The target is the heterocyst frequency control protein PatD, from Cyanobacteriota.

Target sequence: MMLFDEAIYGGLRSHSESMLAQVSEPGENCAGRAELQPIFAQLQQQFQQQIVTLNLEGLEGAIASLLASLHTEMGKQIRLLGMDLMFLQTARQPETRQQRLTQIGDRLRLLISYCDAAMSIGTKEEG

Starting nanobody: QVQLQESGGGLVQPGGSLRLSCAASGFIVRDDAVSWVRQAPGEGREWVSSIFGKNDLTFYAKSVKGRFTIARDNVKNTLYLLMDSLKSDDTAVYYCAKADRRRRFRFSSWGQGTQVTVSS

Computed backbone of the complex, before any changes:
Amino acid sequence: MMLFDEAIYGGLRSHSESMLAQVSEPGENCAGRAELQPIFAQLQQQFQQQIVTLNLEGLEGAIASLLASLHTEMGKQIRLLGMDLMFLQTARQPETRQQRLTQIGDRLRLLISYCDAAMSIGTKEEG
Amino acid sequence: QVQLQESGGGLVQPGGSLRLSCAASGFIVRDDAVSWVRQAPGEGREWVSSIFGKNDLTFYAKSVKGRFTIARDNVKNTLYLLMDSLKSDDTAVYYCAKADRRRRFRFSSWGQGTQVTVSS
Repeated sequence: MMLFDEAIYGGLRSHSESMLAQVSEPGENCAGRAELQPIFAQLQQQFQQQIVTLNLEGLEGAIASLLASLHTEMGKQIRLLGMDLMFLQTARQPETRQQRLTQIGDRLRLLISYCDAAMSIGTKEEG
Repeated sequence: QVQLQESGGGLVQPGGSLRLSCAASGFIVRDDAVSWVRQAPGEGREWVSSIFGKNDLTFYAKSVKGRFTIARDNVKNTLYLLMDSLKSDDTAVYYCAKADRRRRFRFSSWGQGTQVTVSS
């Protein structure tokens, strides 16, 4: 029997929310900030160390398959988020930089939704 | 109390199509994780597809991706599985299932199932 702690998904969700807060603030103060890269590094590390390494064999097969699919989608979004951050760093025009920030925000909201989906299969952290 | 009732199964030829329905009561389909799971004779239960949340996040097993579509009708509180390009390997009893928020990563509410048979 494997112990799953919903806090693993909650932690990824929390990093995603922190990053979303930075991207969502108005003005240039938040655009391309040094804080985005450290938060992304923490998000990526949490995914790699705590989610990718989960042993799903102790779960009912149908649940394990569902979670594996969800983790695969999370990984895809995290890789694309890394690319979005690179695009932001090279954007020179204010309008282009804002468009990149919007795209990053949309991706973070999707990642938060994936975390919520994973937690909806089990017990809520705050419950 | 949570109730799930599947319908729409039947006998079809390979390459055919079916639409399965799952009428839900006792919870709101949009607010929870609801899934299709199937079981072939002598086999364990196999996850097929899930739909999550208000944004209709959909996930599919590799064996059905591109052929099956999960959908829901929030007015009727009903989950659907649109099945195209059916193969003999899709023969199974199809269940609609809901995860229990209080039990760690388990499907806790199941329908009675509907039989899908794909044969030439």

All structures and binding effects here are computed predictions, not measurements.

What does S35I + F52V do, given that the binder's S35 (CDR1) grazes target L66 and its F52 (CDR2) lies against target L66, A117 and I121?

Prediction: Predicted affinity falls sharply, and no reliable pose emerges. Valine may be too small to replace the ring, though either mutation could be responsible. The starting nanobody remains the baseline.

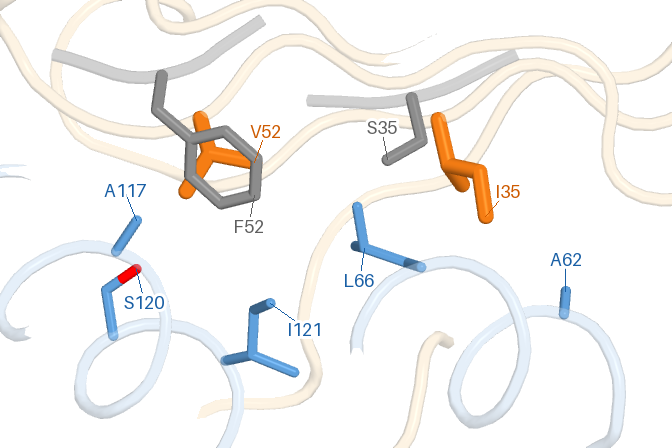
F52V + S35I with target A62, L66, A117, S120 and I121 (old side chains gray, new ones orange, target blue). Throughout, dashed lines are the polar contacts of just the one model drawn; the text follows the consensus of the predictions, so the two can differ.

How does S50L + R102F fare, when S50 (CDR2) rests on target L66 and R102 (CDR3) brushes target T123?

Prediction: It scores below the baseline, without a convincing pose, and is dropped. Leucine might crowd a space that suits serine.

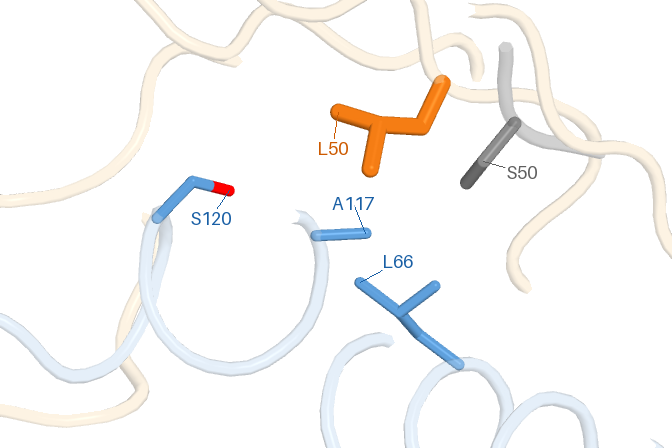
S50L with target L66, A117 and S120.

What about S50I + R104F? S50 meets target L66, while R104 (CDR3) hydrogen-bonds to the target's F4 backbone and forms a salt bridge with its E6.

Prediction: Predicted binding is reduced, the pose is uncertain, and the baseline stands. Phenylalanine cannot make arginine's polar contacts, and bulk at position 50 may also hurt.

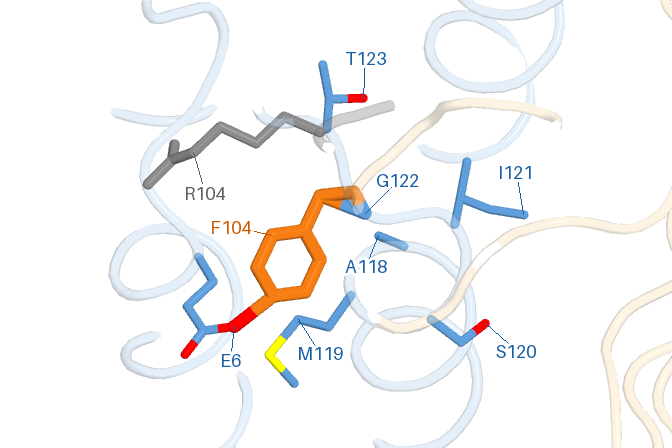
R104F with target E6 and A118 through T123.

What follows from N55D + L57V + F105Y? In CDR2, N55 skims target S113 and L57 contacts target S113 and Y114. In CDR3, F105 nestles among target F4, L67, I121 and G122.

Prediction: Predicted binding is essentially unchanged, so nothing is kept. D55 hydrogen-bonds to target S113, V57 lets go of that serine, and Y105 trades target L67 for L59. Gains and losses may cancel.

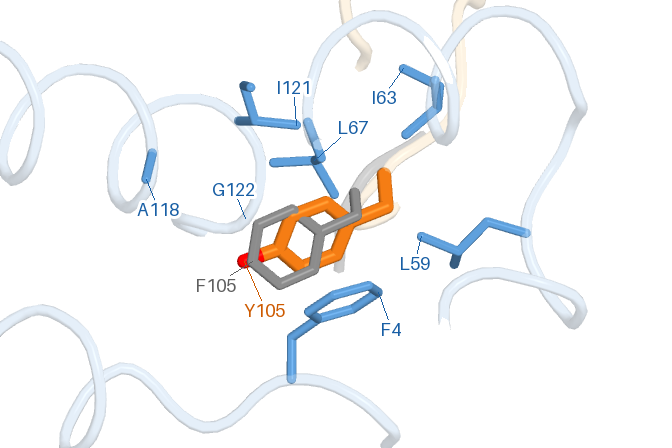
F105Y with target F4, L59, L67, I121 and G122.

Does R102L + R103V matter, when these CDR3 arginines lightly touch target T123 and G122, respectively?

Prediction: The design scores about level with the baseline, which stays. Neither replacement holds a lasting contact, suggesting these charges contribute little.

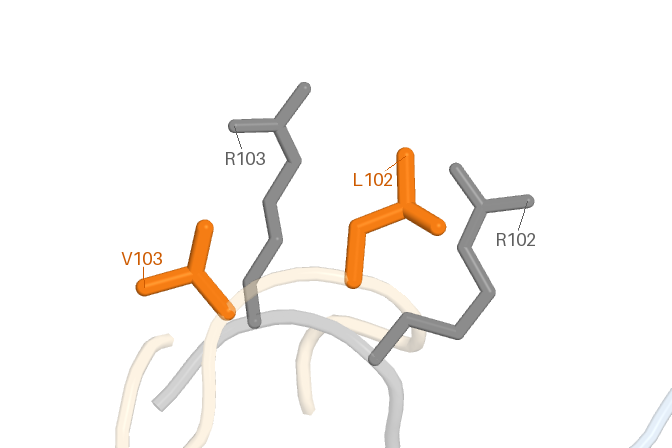
R102L + R103V, with the old binder overlaid on the new pose and no target residue close enough to draw.

What happens with L57V + F105G, where L57 meets target S113 and Y114, and F105 meets target F4, L67, I121 and G122?

Prediction: The pair is predicted to destabilize the complex, gives no dependable pose and is discarded. Stripping the ring from a hydrophobic patch is the likely cost.

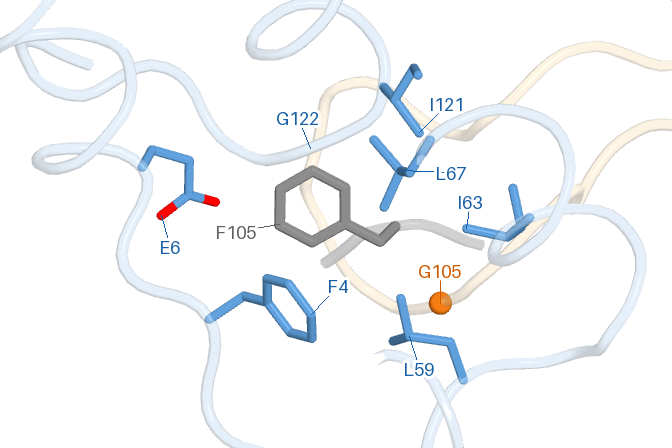
F105G overlaid on the earlier pose, with target F4, L67, I121 and G122.

And R103Y + F105Y? R103 grazes target G122, and F105 sits among target F4, L67, I121 and G122.

Prediction: Predicted binding is improved, making this the baseline. Y105 keeps those neighbors, adds target E6 and I63, and hydrogen-bonds to the target's A118 backbone. Y103 has no stable contact, so Y105 seems the likelier contributor, although it brought no net gain alongside N55D + L57V.

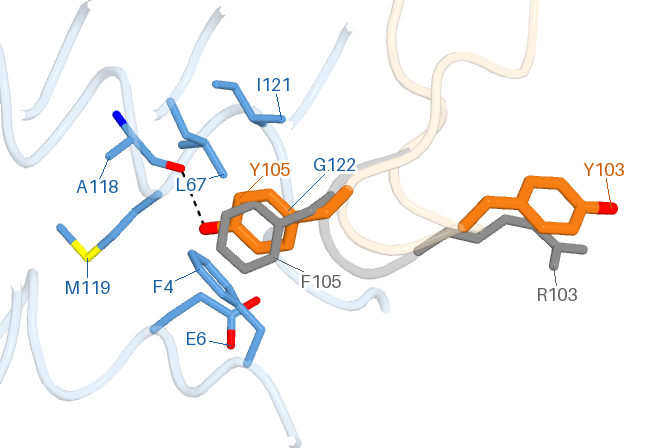
R103Y + F105Y with target F4, E6, L67, A118, I121 and G122.

What does F52Y + F59N do in CDR2, where F52 covers target L66, A117 and I121, and F59 covers target L70, E73 and Y114?

Prediction: It scores far below the baseline, lacks a reliable pose and is dropped. Both mutations add polarity against largely hydrophobic helical surfaces, a probable mismatch.

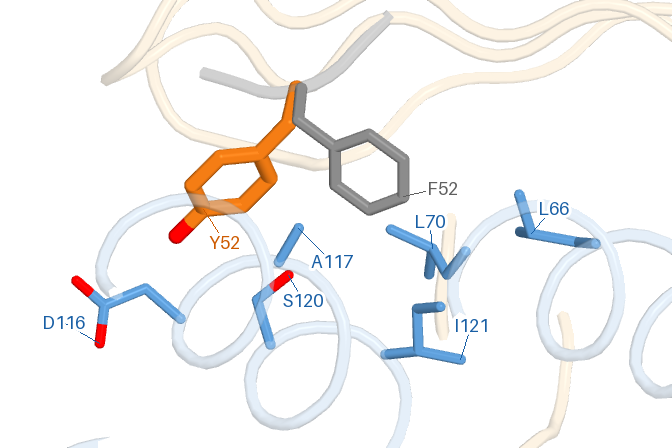
F52Y overlaid on the earlier pose, with target L66, L70, A117 and I121.

How does D56G + R101K compare? D56 (CDR2) has no regular target partner, while R101 (CDR3) shares a backbone-to-backbone hydrogen bond with target E125.

Prediction: Predicted affinity falls, and the baseline holds. K101 loses that bond and only brushes target T123 and K124, though Y105 gains target L59. The lost bond may matter, or glycine may loosen CDR2.

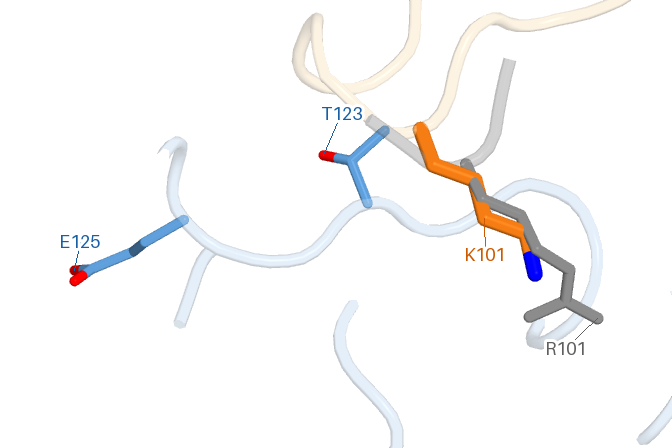
R101K with target T123 and E125.

What comes of L57F + F59S + R101V? L57 touches target S113 and Y114, F59 touches target L70, E73 and Y114, and R101 bonds to the target's E125 backbone.

Prediction: Predicted binding is greatly reduced, with no trustworthy pose, and the design is discarded. Removing the F59 ring is again a plausible cause, though not an isolated one.

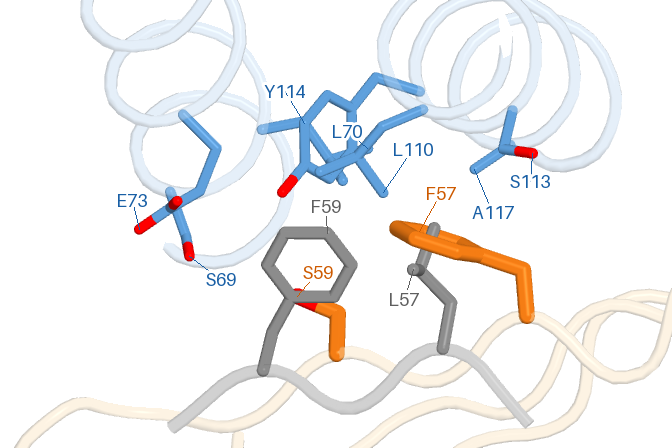
L57F + F59S with target L70, E73, S113 and Y114.

What about A99L + R101K in CDR3, where A99 rests against target I121 and R101 bonds to the target's E125 backbone?

Prediction: The pair is predicted to stabilize the complex and joins the baseline. L99 offers target I121 a larger hydrophobic side chain, while K101 keeps the backbone bond and leans against target E125. Y105 gains target L59 and swaps its bond to target A118 for bonds to the F4 and I121 backbones. Binder V37 and F107 lose contacts with target A62 and E60, respectively. Since R101K also appeared in a losing design, leucine or the combination probably helps.

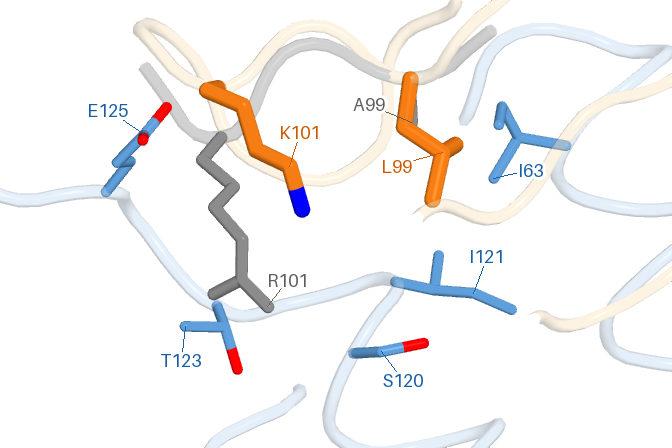
A99L + R101K with target I63, I121, T123 and E125.

How does R104K + F107I fare? R104 now bonds to the target's G122 backbone and contacts its K124, while F107 (CDR3) lies on target A62 and I63.

Prediction: Predicted affinity falls steeply, no clear pose forms, and neither mutation is kept. Charge and hydrophobicity are preserved, so arginine's branched tip or the flat ring may be what counts.

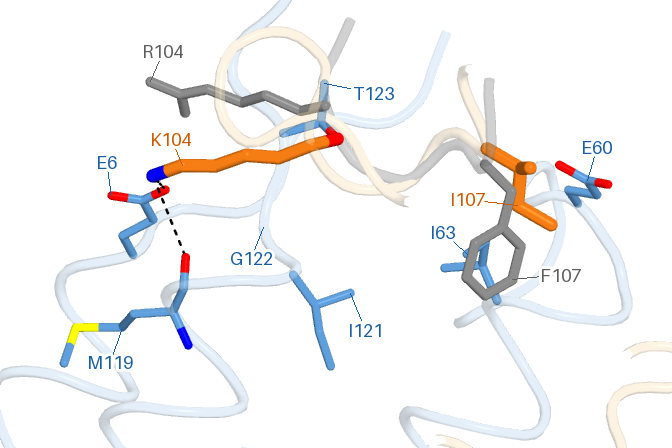
R104K + F107I with target E6, E60, I63 and G122.

Does D100S + R102K + R106K in CDR3 make a difference? D100 has no persistent contact, R102 skims target K124, and R106 skims target E60 and I63.

Prediction: The design scores above the baseline and replaces it. S100 grazes target T123, the lysines keep the same faint contacts, and R104 gains a bond to the target's F4 backbone. The mutated residues' contacts do not explain the gain, so the loop may have shifted.

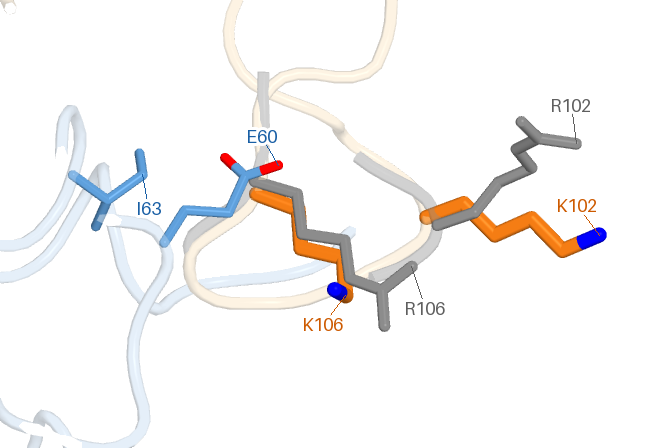
R102K + R106K with target E60 and I63.

What does L57V + S108G do, when L57 contacts target S113 and Y114, and S108 (CDR3) has no steady partner?

Prediction: Predicted affinity rises, and both mutations enter the baseline. V57 retains only target Y114, and G108 makes no lasting contact, leaving the gain unexplained. Earlier designs with L57V did not improve, so its companions probably matter.

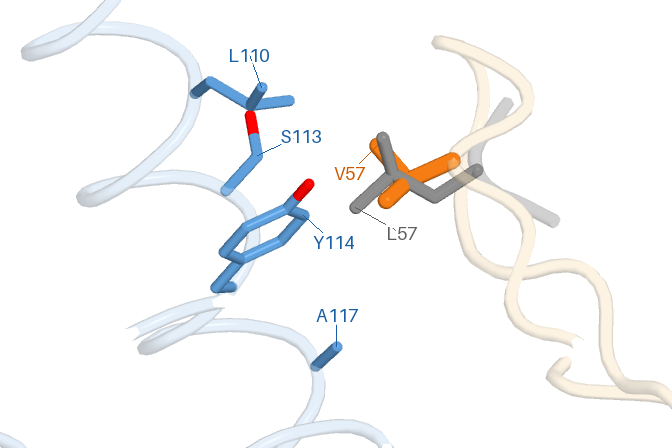
L57V with target L110, S113, Y114 and A117.

And V34M + F107Y, where V34 (CDR1) lacks a stable contact and F107 lies on target A62 and I63?

Prediction: Predicted binding is about the same, so the baseline stays. M34 gains no partner and Y107 keeps both, suggesting either ring suits this site.

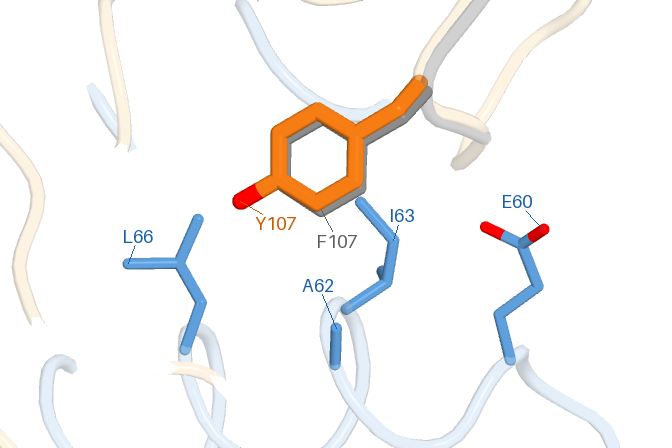
F107Y with target E60, A62, I63 and L66.

What happens with S50D + V57Y + R104S? S50 meets target L66 and V57 meets target Y114. R104 pairs with target E6, bonds to the target's G122 backbone and contacts its K124.

Prediction: The design scores far below the baseline and is dropped. D50 scarcely reaches target L66, and Y57 moves to target L110 and S113. S104 keeps target G122 but loses E6 and K124, while F107 gains a backbone bond to target E60. The lost salt bridge and a charge beside leucine are plausible costs.

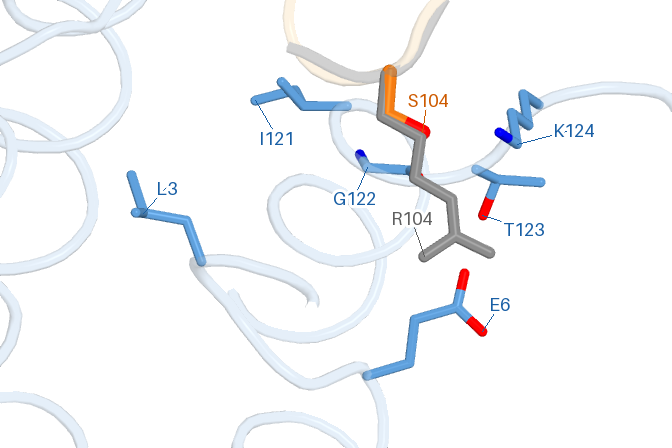
R104S with target E6, G122 and K124.

The best design carries L57V + A99L + D100S + R101K + R102K + R103Y + F105Y + R106K + S108G. It scores far above the start, with a confidently predicted interface.

Final nanobody: QVQLQESGGGLVQPGGSLRLSCAASGFIVRDDAVSWVRQAPGEGREWVSSIFGKNDVTFYAKSVKGRFTIARDNVKNTLYLLMDSLKSDDTAVYYCAKLSKKYRYKFGSWGQGTQVTVSS

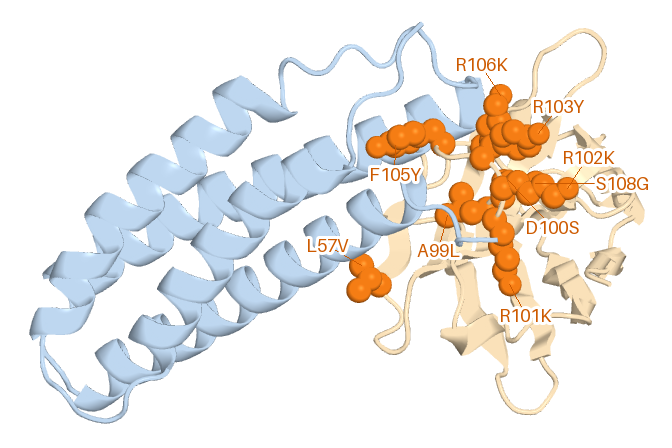
The final complex, with the target pale blue, the binder pale orange and mutated side chains as orange spheres.

What does PatD want from a binder?

The predictions favor aromatic cover for its helices: binder W47 on target A62, S65, L66 and S69, binder F52 on target L66, A117 and I121, and binder F59 on target L70, E73 and Y114. Either F107 or Y107 suits target A62 and I63. The best design also places L99 against target I121, and Y105 in a hydrophobic patch where it bonds to the target backbone. Around this core, binder K65, K101, R104 and K106 form salt bridges with target E73, E125, E6 and E60, respectively.

The predictions disfavor bulk or charge at binder position 50, replacing F52, F59 or R104, and losing the rings at 105 or 107. Because mutations always came in groups, each of these preferences remains an inference.